# Interface mutations in an antibody Fv against a bacterial PIN domain protein

A lone cysteine sat among the aliphatic, polar and charged side chains of a largely helical site on the target, a bacterial PIN domain-containing protein.

Target sequence: MKQKIYIETSVISYLVANTSKDLVIAAHQASTVDMWNQIDEFDVFISDMVIQESSRGDKKQSCDRLNKLKNIPALKIDDEAKKLAKALLDGKAIPEKCPEDALHISVAAINGIDVIITWNFKHINNPFTRKMIRTIIESKGIVCPEICSPEELIGENL

Starting Fv: VH: EVQLVQSGAEVKKPGASVKVSCKASGYTSDVLFTHWVRQAPGQGLEWIGGILPPLGKTYYRRKFQGRVTMTADTSTSTVYMELSSLRSEDTAVYYCAREELDDDTGAVYLAYWGQGTLVTVSS VL: DVQVTQSPSSLSASVGDRVTITCRSSQSTNDLGLKSYLSWYLHKPGKAPQLLIYDASTRASGVPDRFSGSGSGTDFTLTISSLQPEDFATYYCLQQSLPSLTFGQGTKVEIK

In silico complex, binder last:
Amino acid sequence: MKQKIYIETSVISYLVANTSKDLVIAAHQASTVDMWNQIDEFDVFISDMVIQESSRGDKKQSCDRLNKLKNIPALKIDDEAKKLAKALLDGKAIPEKCPEDALHISVAAINGIDVIITWNFKHINNPFTRKMIRTIIESKGIVCPEICSPEELIGENL
Amino acid sequence: EVQLVQSGAEVKKPGASVKVSCKASGYTSDVLFTHWVRQAPGQGLEWIGGILPPLGKTYYRRKFQGRVTMTADTSTSTVYMELSSLRSEDTAVYYCAREELDDDTGAVYLAYWGQGTLVTVSS
Amino acid sequence: DVQVTQSPSSLSASVGDRVTITCRSSQSTNDLGLKSYLSWYLHKPGKAPQLLIYDASTRASGVPDRFSGSGSGTDFTLTISSLQPEDFATYYCLQQSLPSLTFGQGTKVEIK
Repeated sequence: MKQKIYIETSVISYLVANTSKDLVIAAHQASTVDMWNQIDEFDVFISDMVIQESSRGDKKQSCDRLNKLKNIPALKIDDEAKKLAKALLDGKAIPEKCPEDALHISVAAINGIDVIITWNFKHINNPFTRKMIRTIIESKGIVCPEICSPEELIGENL
Repeated sequence: EVQLVQSGAEVKKPGASVKVSCKASGYTSDVLFTHWVRQAPGQGLEWIGGILPPLGKTYYRRKFQGRVTMTADTSTSTVYMELSSLRSEDTAVYYCAREELDDDTGAVYLAYWGQGTLVTVSS
Repeated sequence: DVQVTQSPSSLSASVGDRVTITCRSSQSTNDLGLKSYLSWYLHKPGKAPQLLIYDASTRASGVPDRFSGSGSGTDFTLTISSLQPEDFATYYCLQQSLPSLTFGQGTKVEIK
């Protein structure tokens, strides 16, 4: 049975962005391309939030991002997801100024996603934030998704 | 300078299908939605659905789900709406409308409208 | 399901009158980062709808200064400061939320 993965917007941005001269960023871009080349090994999901975020900004890059999302099922952001997102904000797992980061996590959790894929180290994919996210989600009786980067995903499945 | 030109009026019998086209001229961006909106006699404006051409992604109002299909031909800058199993209450003027984006705020709005296509469904 | 309610459904006014139309949505225009946009349109029989105001308060290009929009969250207002003969029409608010659009029921502005 294929694992269900949720692709957060930063992953799509890295996938289509022009190659960076910053070596760390360029390595992350390469890892993202490698993961995308193996994407058929997974059941892949996005949400209406990912579509909305991917449609903004530079017109060429927006077109490229939206093209990558073609035929990927988009999870609905419903009242249950919004309630869980508010719990993440109230519990200080996610900063109040970044409610969209909470919505990515909550929509994935409500829909039984196995792994959230993101490059957002600052607000999502870091050890302390992941611990707080898990505590809050599991206190609501919901199975918490794992959270990892594209690099971590393909390293696990190589 | 963007103009949307729709196909001409149609007269259909109940149970038939109609396909209305909407061709854009002077417009170069594909990243924004084209929507279909109708107005039946004595009624307000009613959203039918929209298409995001780069994705081929369509969103239909639930009431039309199963009877409406929207497609795009990006090579000709044309969007189509097909409505099947027509009923007398489908008699309306059908408009296409295209989004525009405020670059500063990211706000979207329906800046460009087609001239409308009258579809009459009668026995 | 987003619901959008306009008030009043119709009104009678004279040239020179101030006209106020309200629009209330069941969903905020910024709902936990899920943004939506409120706009106002004028519609006359036999013509396509015409954009007046977008993003609650920004006047579209070529729209006269007498049209103004205000509001945020769930409550919005269109004001015509001095009604002109060409302003007798039906007015619609629209909330654009991905994936859907929701029109208000319309407000018909008639000559008194």

All structures and binding outcomes were computational estimates, and none was measured experimentally. The prefixes H: and L: mark the antibody's heavy and light chains, and unprefixed residues belong to the target. Numbering is sequential along each chain. Each round was compared with the baseline, the best design up to that point.

## Round 1: H:V31I

H:Val31 in CDR-H1 was changed to isoleucine. Its contacts were unknown, because the starting Fv could not be placed reliably on the target. The mutation was predicted to be helpful and entered the baseline. H:Ile31 lay against Cys63 and Leu66, where its extra carbon probably improved hydrophobic contact.

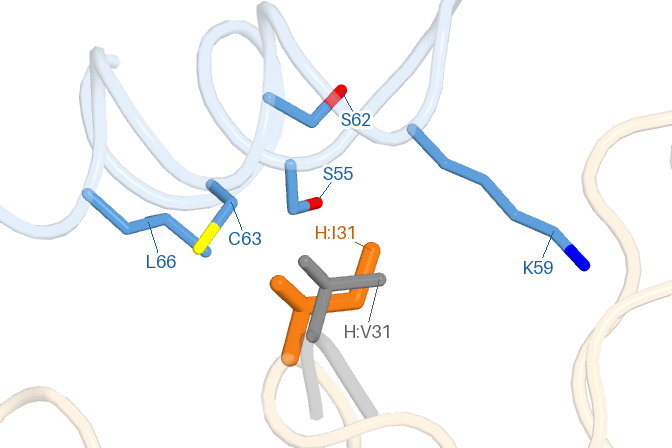
H:V31I, with the old side chain in gray, the new one in orange, and target residues including Cys63 and Leu66 in blue. Dashes in these pictures mark polar contacts in a single prediction; some don't hold up in repeat predictions, and the text doesn't count them.

## Round 2: L:D31L

Leucine replaced L:Asp31, a CDR-L1 residue that formed a salt bridge with Lys82. This was predicted to be very harmful, and aspartate stayed. The variant had no dependable binding geometry, plausibly because leucine could not pair with the lysine's charge.

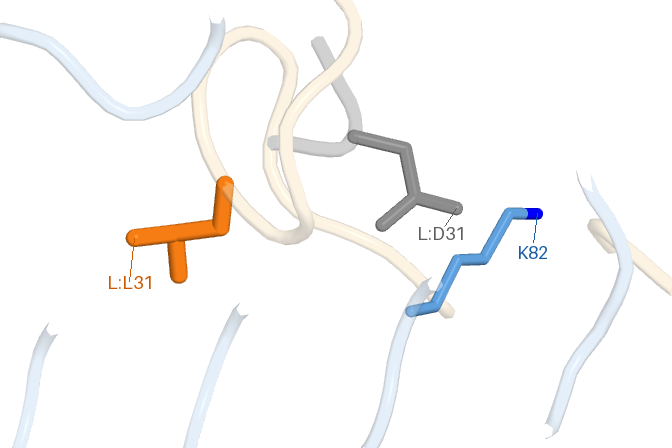
L:D31L with target Lys82.

## Round 3: L:L34G

L:Leu34 in CDR-L1, which rested against Met49, Ile77 and Leu103, became glycine. Predicted to be strongly harmful, the mutation was dropped. The Fv's placement became uncertain, suggesting that this hydrophobic cluster needed a side chain to cover it.

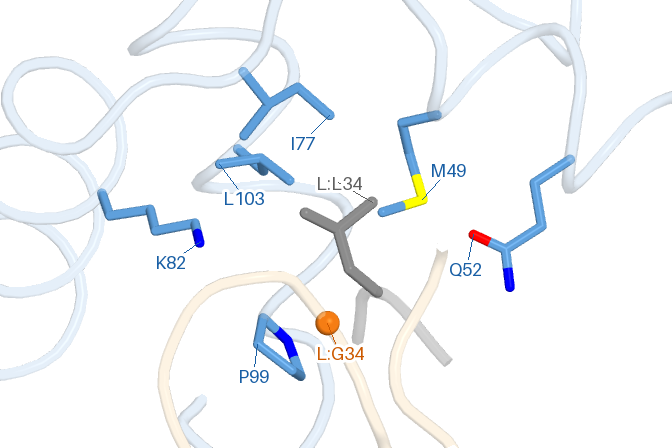
L:L34G with target residues including Met49, Ile77 and Leu103.

## Round 4: L:L34V

The same leucine, contacting Met49, Ile77 and Leu103, was shortened to valine. The change was predicted to be harmful and was not kept. No reliable complex emerged. Valine preserved hydrophobicity but probably lacked leucine's reach.

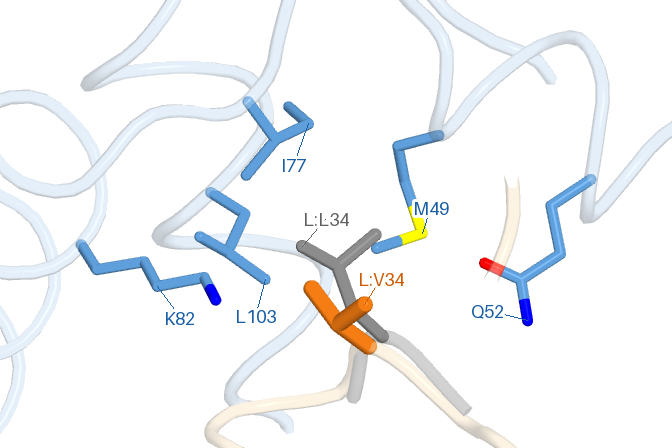
L:L34V with target Met49, Gln52, Ile77, Lys82 and Leu103.

## Round 5: H:Y59F and L:L34I

H:Tyr59 in CDR-H2, which grazed Asp48 and Ile51, became phenylalanine, while isoleucine replaced L:Leu34 at the Met49 cluster. Together they were predicted to be very harmful, and the baseline stood. New contacts could not be assigned. Either the missing hydroxyl or isoleucine's branching near the backbone could have been responsible.

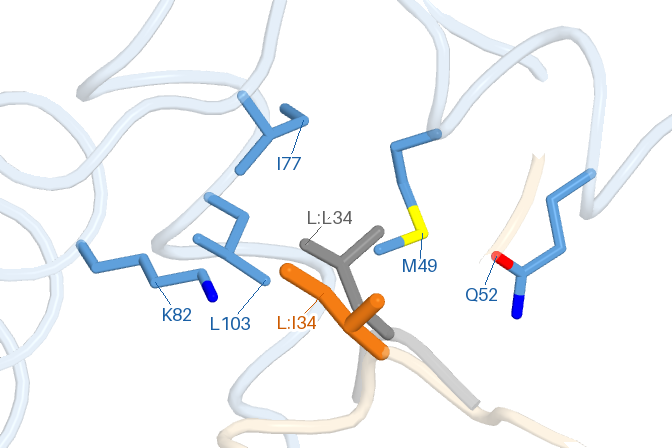
L:L34I with target residues including Met49, Ile77 and Leu103.

## Round 6: L:G33M

Methionine replaced L:Gly33 in CDR-L1, whose backbone hydrogen-bonded to Gln52. The predicted effect was severely harmful, so glycine remained. The variant lacked a well-defined position on the target. A bulky side chain may have crowded the interface or distorted the loop.

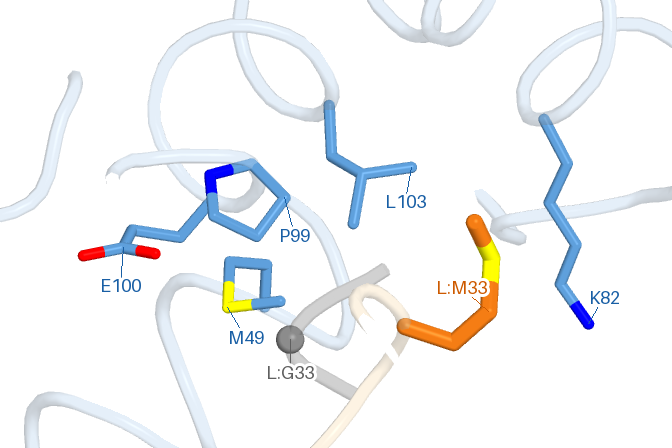
L:G33M with target Met49, Lys82, Pro99, Glu100 and Leu103.

## Round 7: L:L98D

L:Leu98 in CDR-L3, packed against Ile51 and Gln52, was changed to aspartate. This was predicted to be highly harmful and was discarded. No trustworthy arrangement resulted. Aspartate presumably sacrificed nonpolar contact and may have been repelled by nearby Asp48.

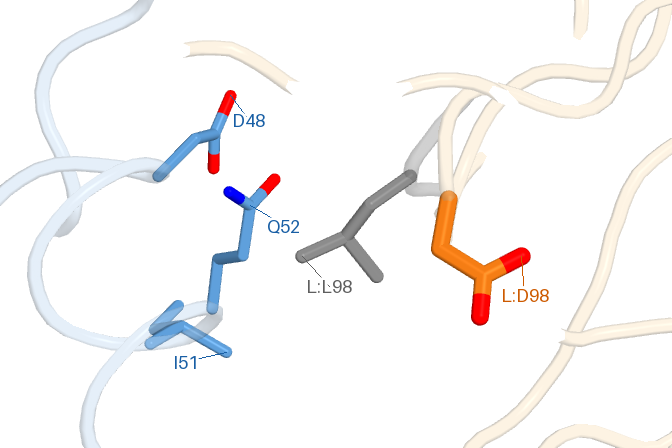
L:L98D with target Asp48, Ile51 and Gln52.

## Round 8: H:Y27D

Aspartate replaced H:Tyr27, a CDR-H1 residue that only brushed Lys59. The mutation was predicted to be harmful, leaving the baseline unchanged. The complex became uncertain, which the loss of so marginal a contact did not explain.

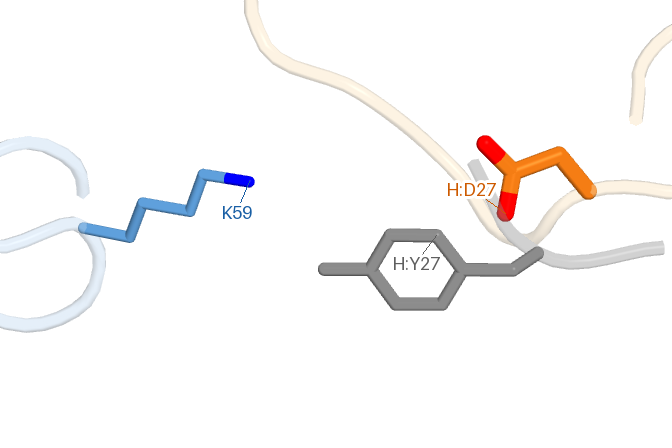
H:Y27D with target Lys59.

## Round 9: H:P54I

H:Pro54 in CDR-H2, in faint contact with Asn67 and Lys70, became isoleucine. This was predicted to be very helpful and joined H:V31I in the baseline. H:Ile54 packed against Leu66 and Asn67, probably reaching helix surface that the compact proline ring had left uncovered.

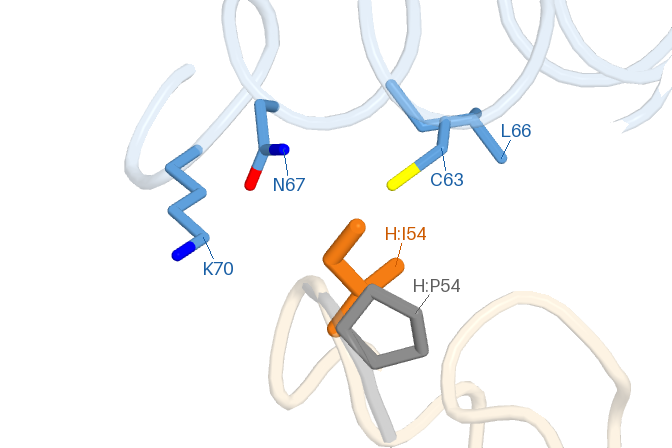
H:P54I with target Cys63, Leu66, Asn67 and Lys70.

## Round 10: L:L32M

L:Leu32 in CDR-L1, which lay against the target's Lys82, Pro99 and Leu103, was exchanged for methionine. The exchange was predicted to be harmful and was not retained. Methionine kept Leu103 but traded the other partners for Ala85 and Lys86, while L:Leu98 gained packing with Gln52. Branched leucine may have fitted better than the more flexible chain.

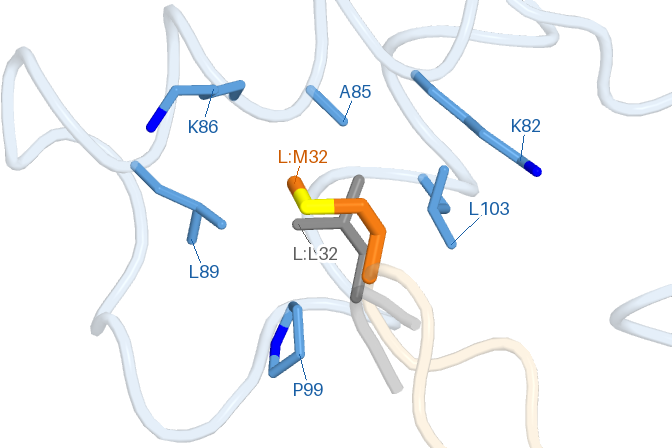
L:L32M with target Lys82, Ala85, Lys86, Leu89, Pro99 and Leu103.

## Round 11: H:D103E and L:P99T

H:Asp103 in CDR-H3, which skimmed Gly57 and Lys59, became glutamate, and L:Pro99 in CDR-L3, just touching Asp48, became threonine. The pair was predicted to be strongly helpful, and both were carried forward.

H:Glu103 remained peripheral, whereas L:Thr99 packed against Asp48. Elsewhere, L:Leu32 gained contact with Lys86, L:Lys35 with Gln52, and L:Tyr37 formed a hydrogen bond to Arg56. The light chain may have settled more closely, although neither mutation was tested alone.

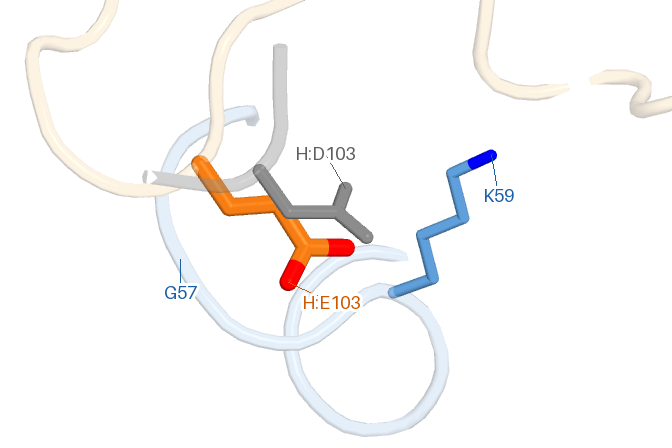
H:D103E with target Gly57 and Lys59.

## Round 12: H:I54G and L:L98F

Glycine replaced H:Ile54, which by then contacted Cys63, Leu66 and Asn67, and phenylalanine replaced L:Leu98, which contacted Asp48, Ile51 and Gln52. The combination was predicted to be very harmful and was set aside.

H:Gly54 had no consistent partner, and L:Phe98 lay against Ile51 and Ser55. L:Gln27 gained a hydrogen bond to Lys82, but H:Leu55 lost Ile51 and Leu69, and H:Glu100 lost its salt bridge with Lys59. Removing bulk from one loop while adding it to another may have shifted the Fv.

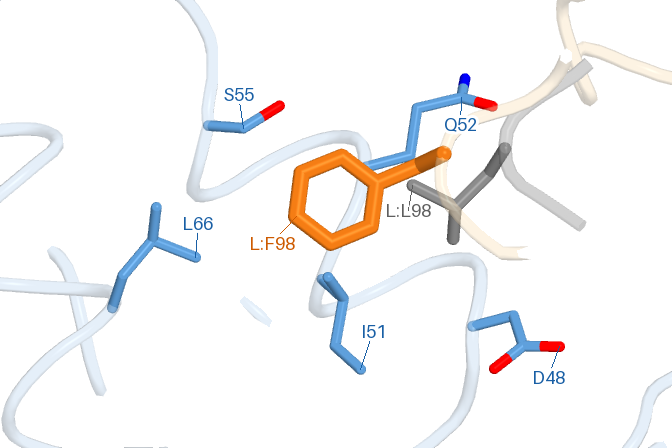
L:L98F with target Asp48, Ile51, Gln52, Ser55 and Leu66.

## Round 13: H:I54L and H:L55D

H:Ile54, against Cys63, Leu66 and Asn67, became leucine, while H:Leu55, nestled among Ile51, Leu66, Leu69 and Lys70, became aspartate. Neither was kept, as the pair was predicted to be highly harmful. H:Leu54 touched Leu66, Asn67 and Lys70, and H:Asp55 retained only Lys70. Placing a charge at a hydrophobic patch was a likely cost, though the two effects were not separated.

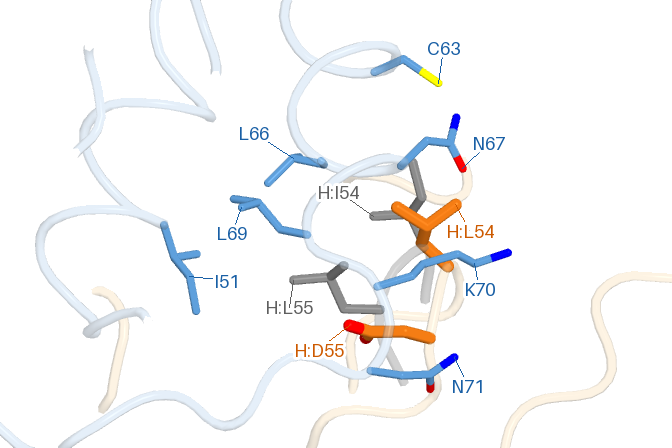
H:I54L and H:L55D with target residues including Ile51, Leu66, Leu69 and Lys70.

## Round 14: H:I54Y

Tyrosine was substituted for H:Ile54 at its contact with Cys63, Leu66 and Asn67. It was predicted to be very harmful, so isoleucine stayed. H:Tyr54 kept only Cys63, L:Tyr37 lost its hydrogen bond to Arg56, and L:Leu98 lost Gln52. The ring was probably too large to fit without displacing other loops.

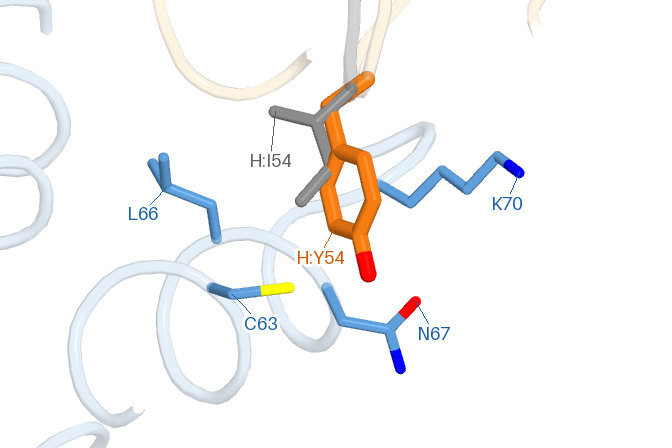
H:I54Y with target Cys63, Leu66, Asn67 and Lys70.

## The design with H:V31I, H:P54I, H:D103E and L:P99T

The best design carried these four mutations. Its interface was confidently modelled, and it was predicted to bind far better than the starting Fv.

Final Fv: VH: EVQLVQSGAEVKKPGASVKVSCKASGYTSDILFTHWVRQAPGQGLEWIGGILPILGKTYYRRKFQGRVTMTADTSTSTVYMELSSLRSEDTAVYYCAREELDEDTGAVYLAYWGQGTLVTVSS VL: DVQVTQSPSSLSASVGDRVTITCRSSQSTNDLGLKSYLSWYLHKPGKAPQLLIYDASTRASGVPDRFSGSGSGTDFTLTISSLQPEDFATYYCLQQSLTSLTFGQGTKVEIK

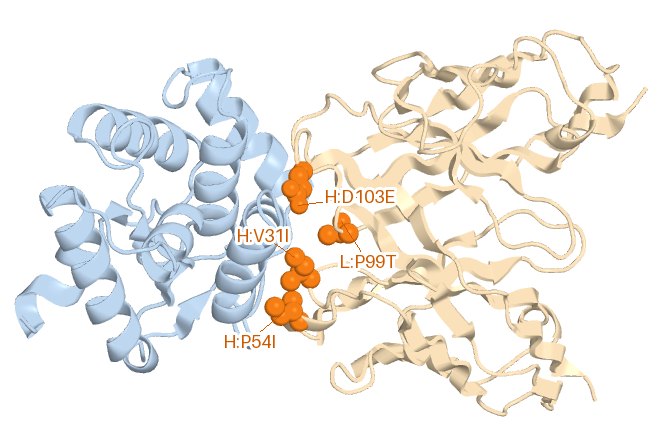
The final complex, with the target in pale blue, the binder in pale orange, and side chains differing from the start as orange spheres.

## What the predictions favored

The predictions favored branched aliphatic side chains over two patches. H:Ile31, H:Ile54 and H:Leu55 converged on Leu66, with both isoleucines also covering Cys63. On the light chain, L:Leu32 spanned Ala85, Leu89 and Leu103, L:Leu34 covered Met49 and Ile77, and L:Leu98 met Ile51 and Gln52.

Polar partners completed the modelled interface. H:Tyr59 and L:Thr99 met Asp48, L:Tyr37 hydrogen-bonded to Arg56, H:Glu100 paired with Lys59, and L:Lys35 paired with the target's Glu100. The predictions also supported retaining L:Asp31, L:Gly33 and H:Tyr27, and adopting H:Glu103 together with L:Thr99.

They disfavored shortening L:Leu34, replacing L:Leu32 with methionine, enlarging H:Ile54 to tyrosine, and putting aspartate in place of L:Leu98 or, on evidence from a paired mutation only, H:Leu55.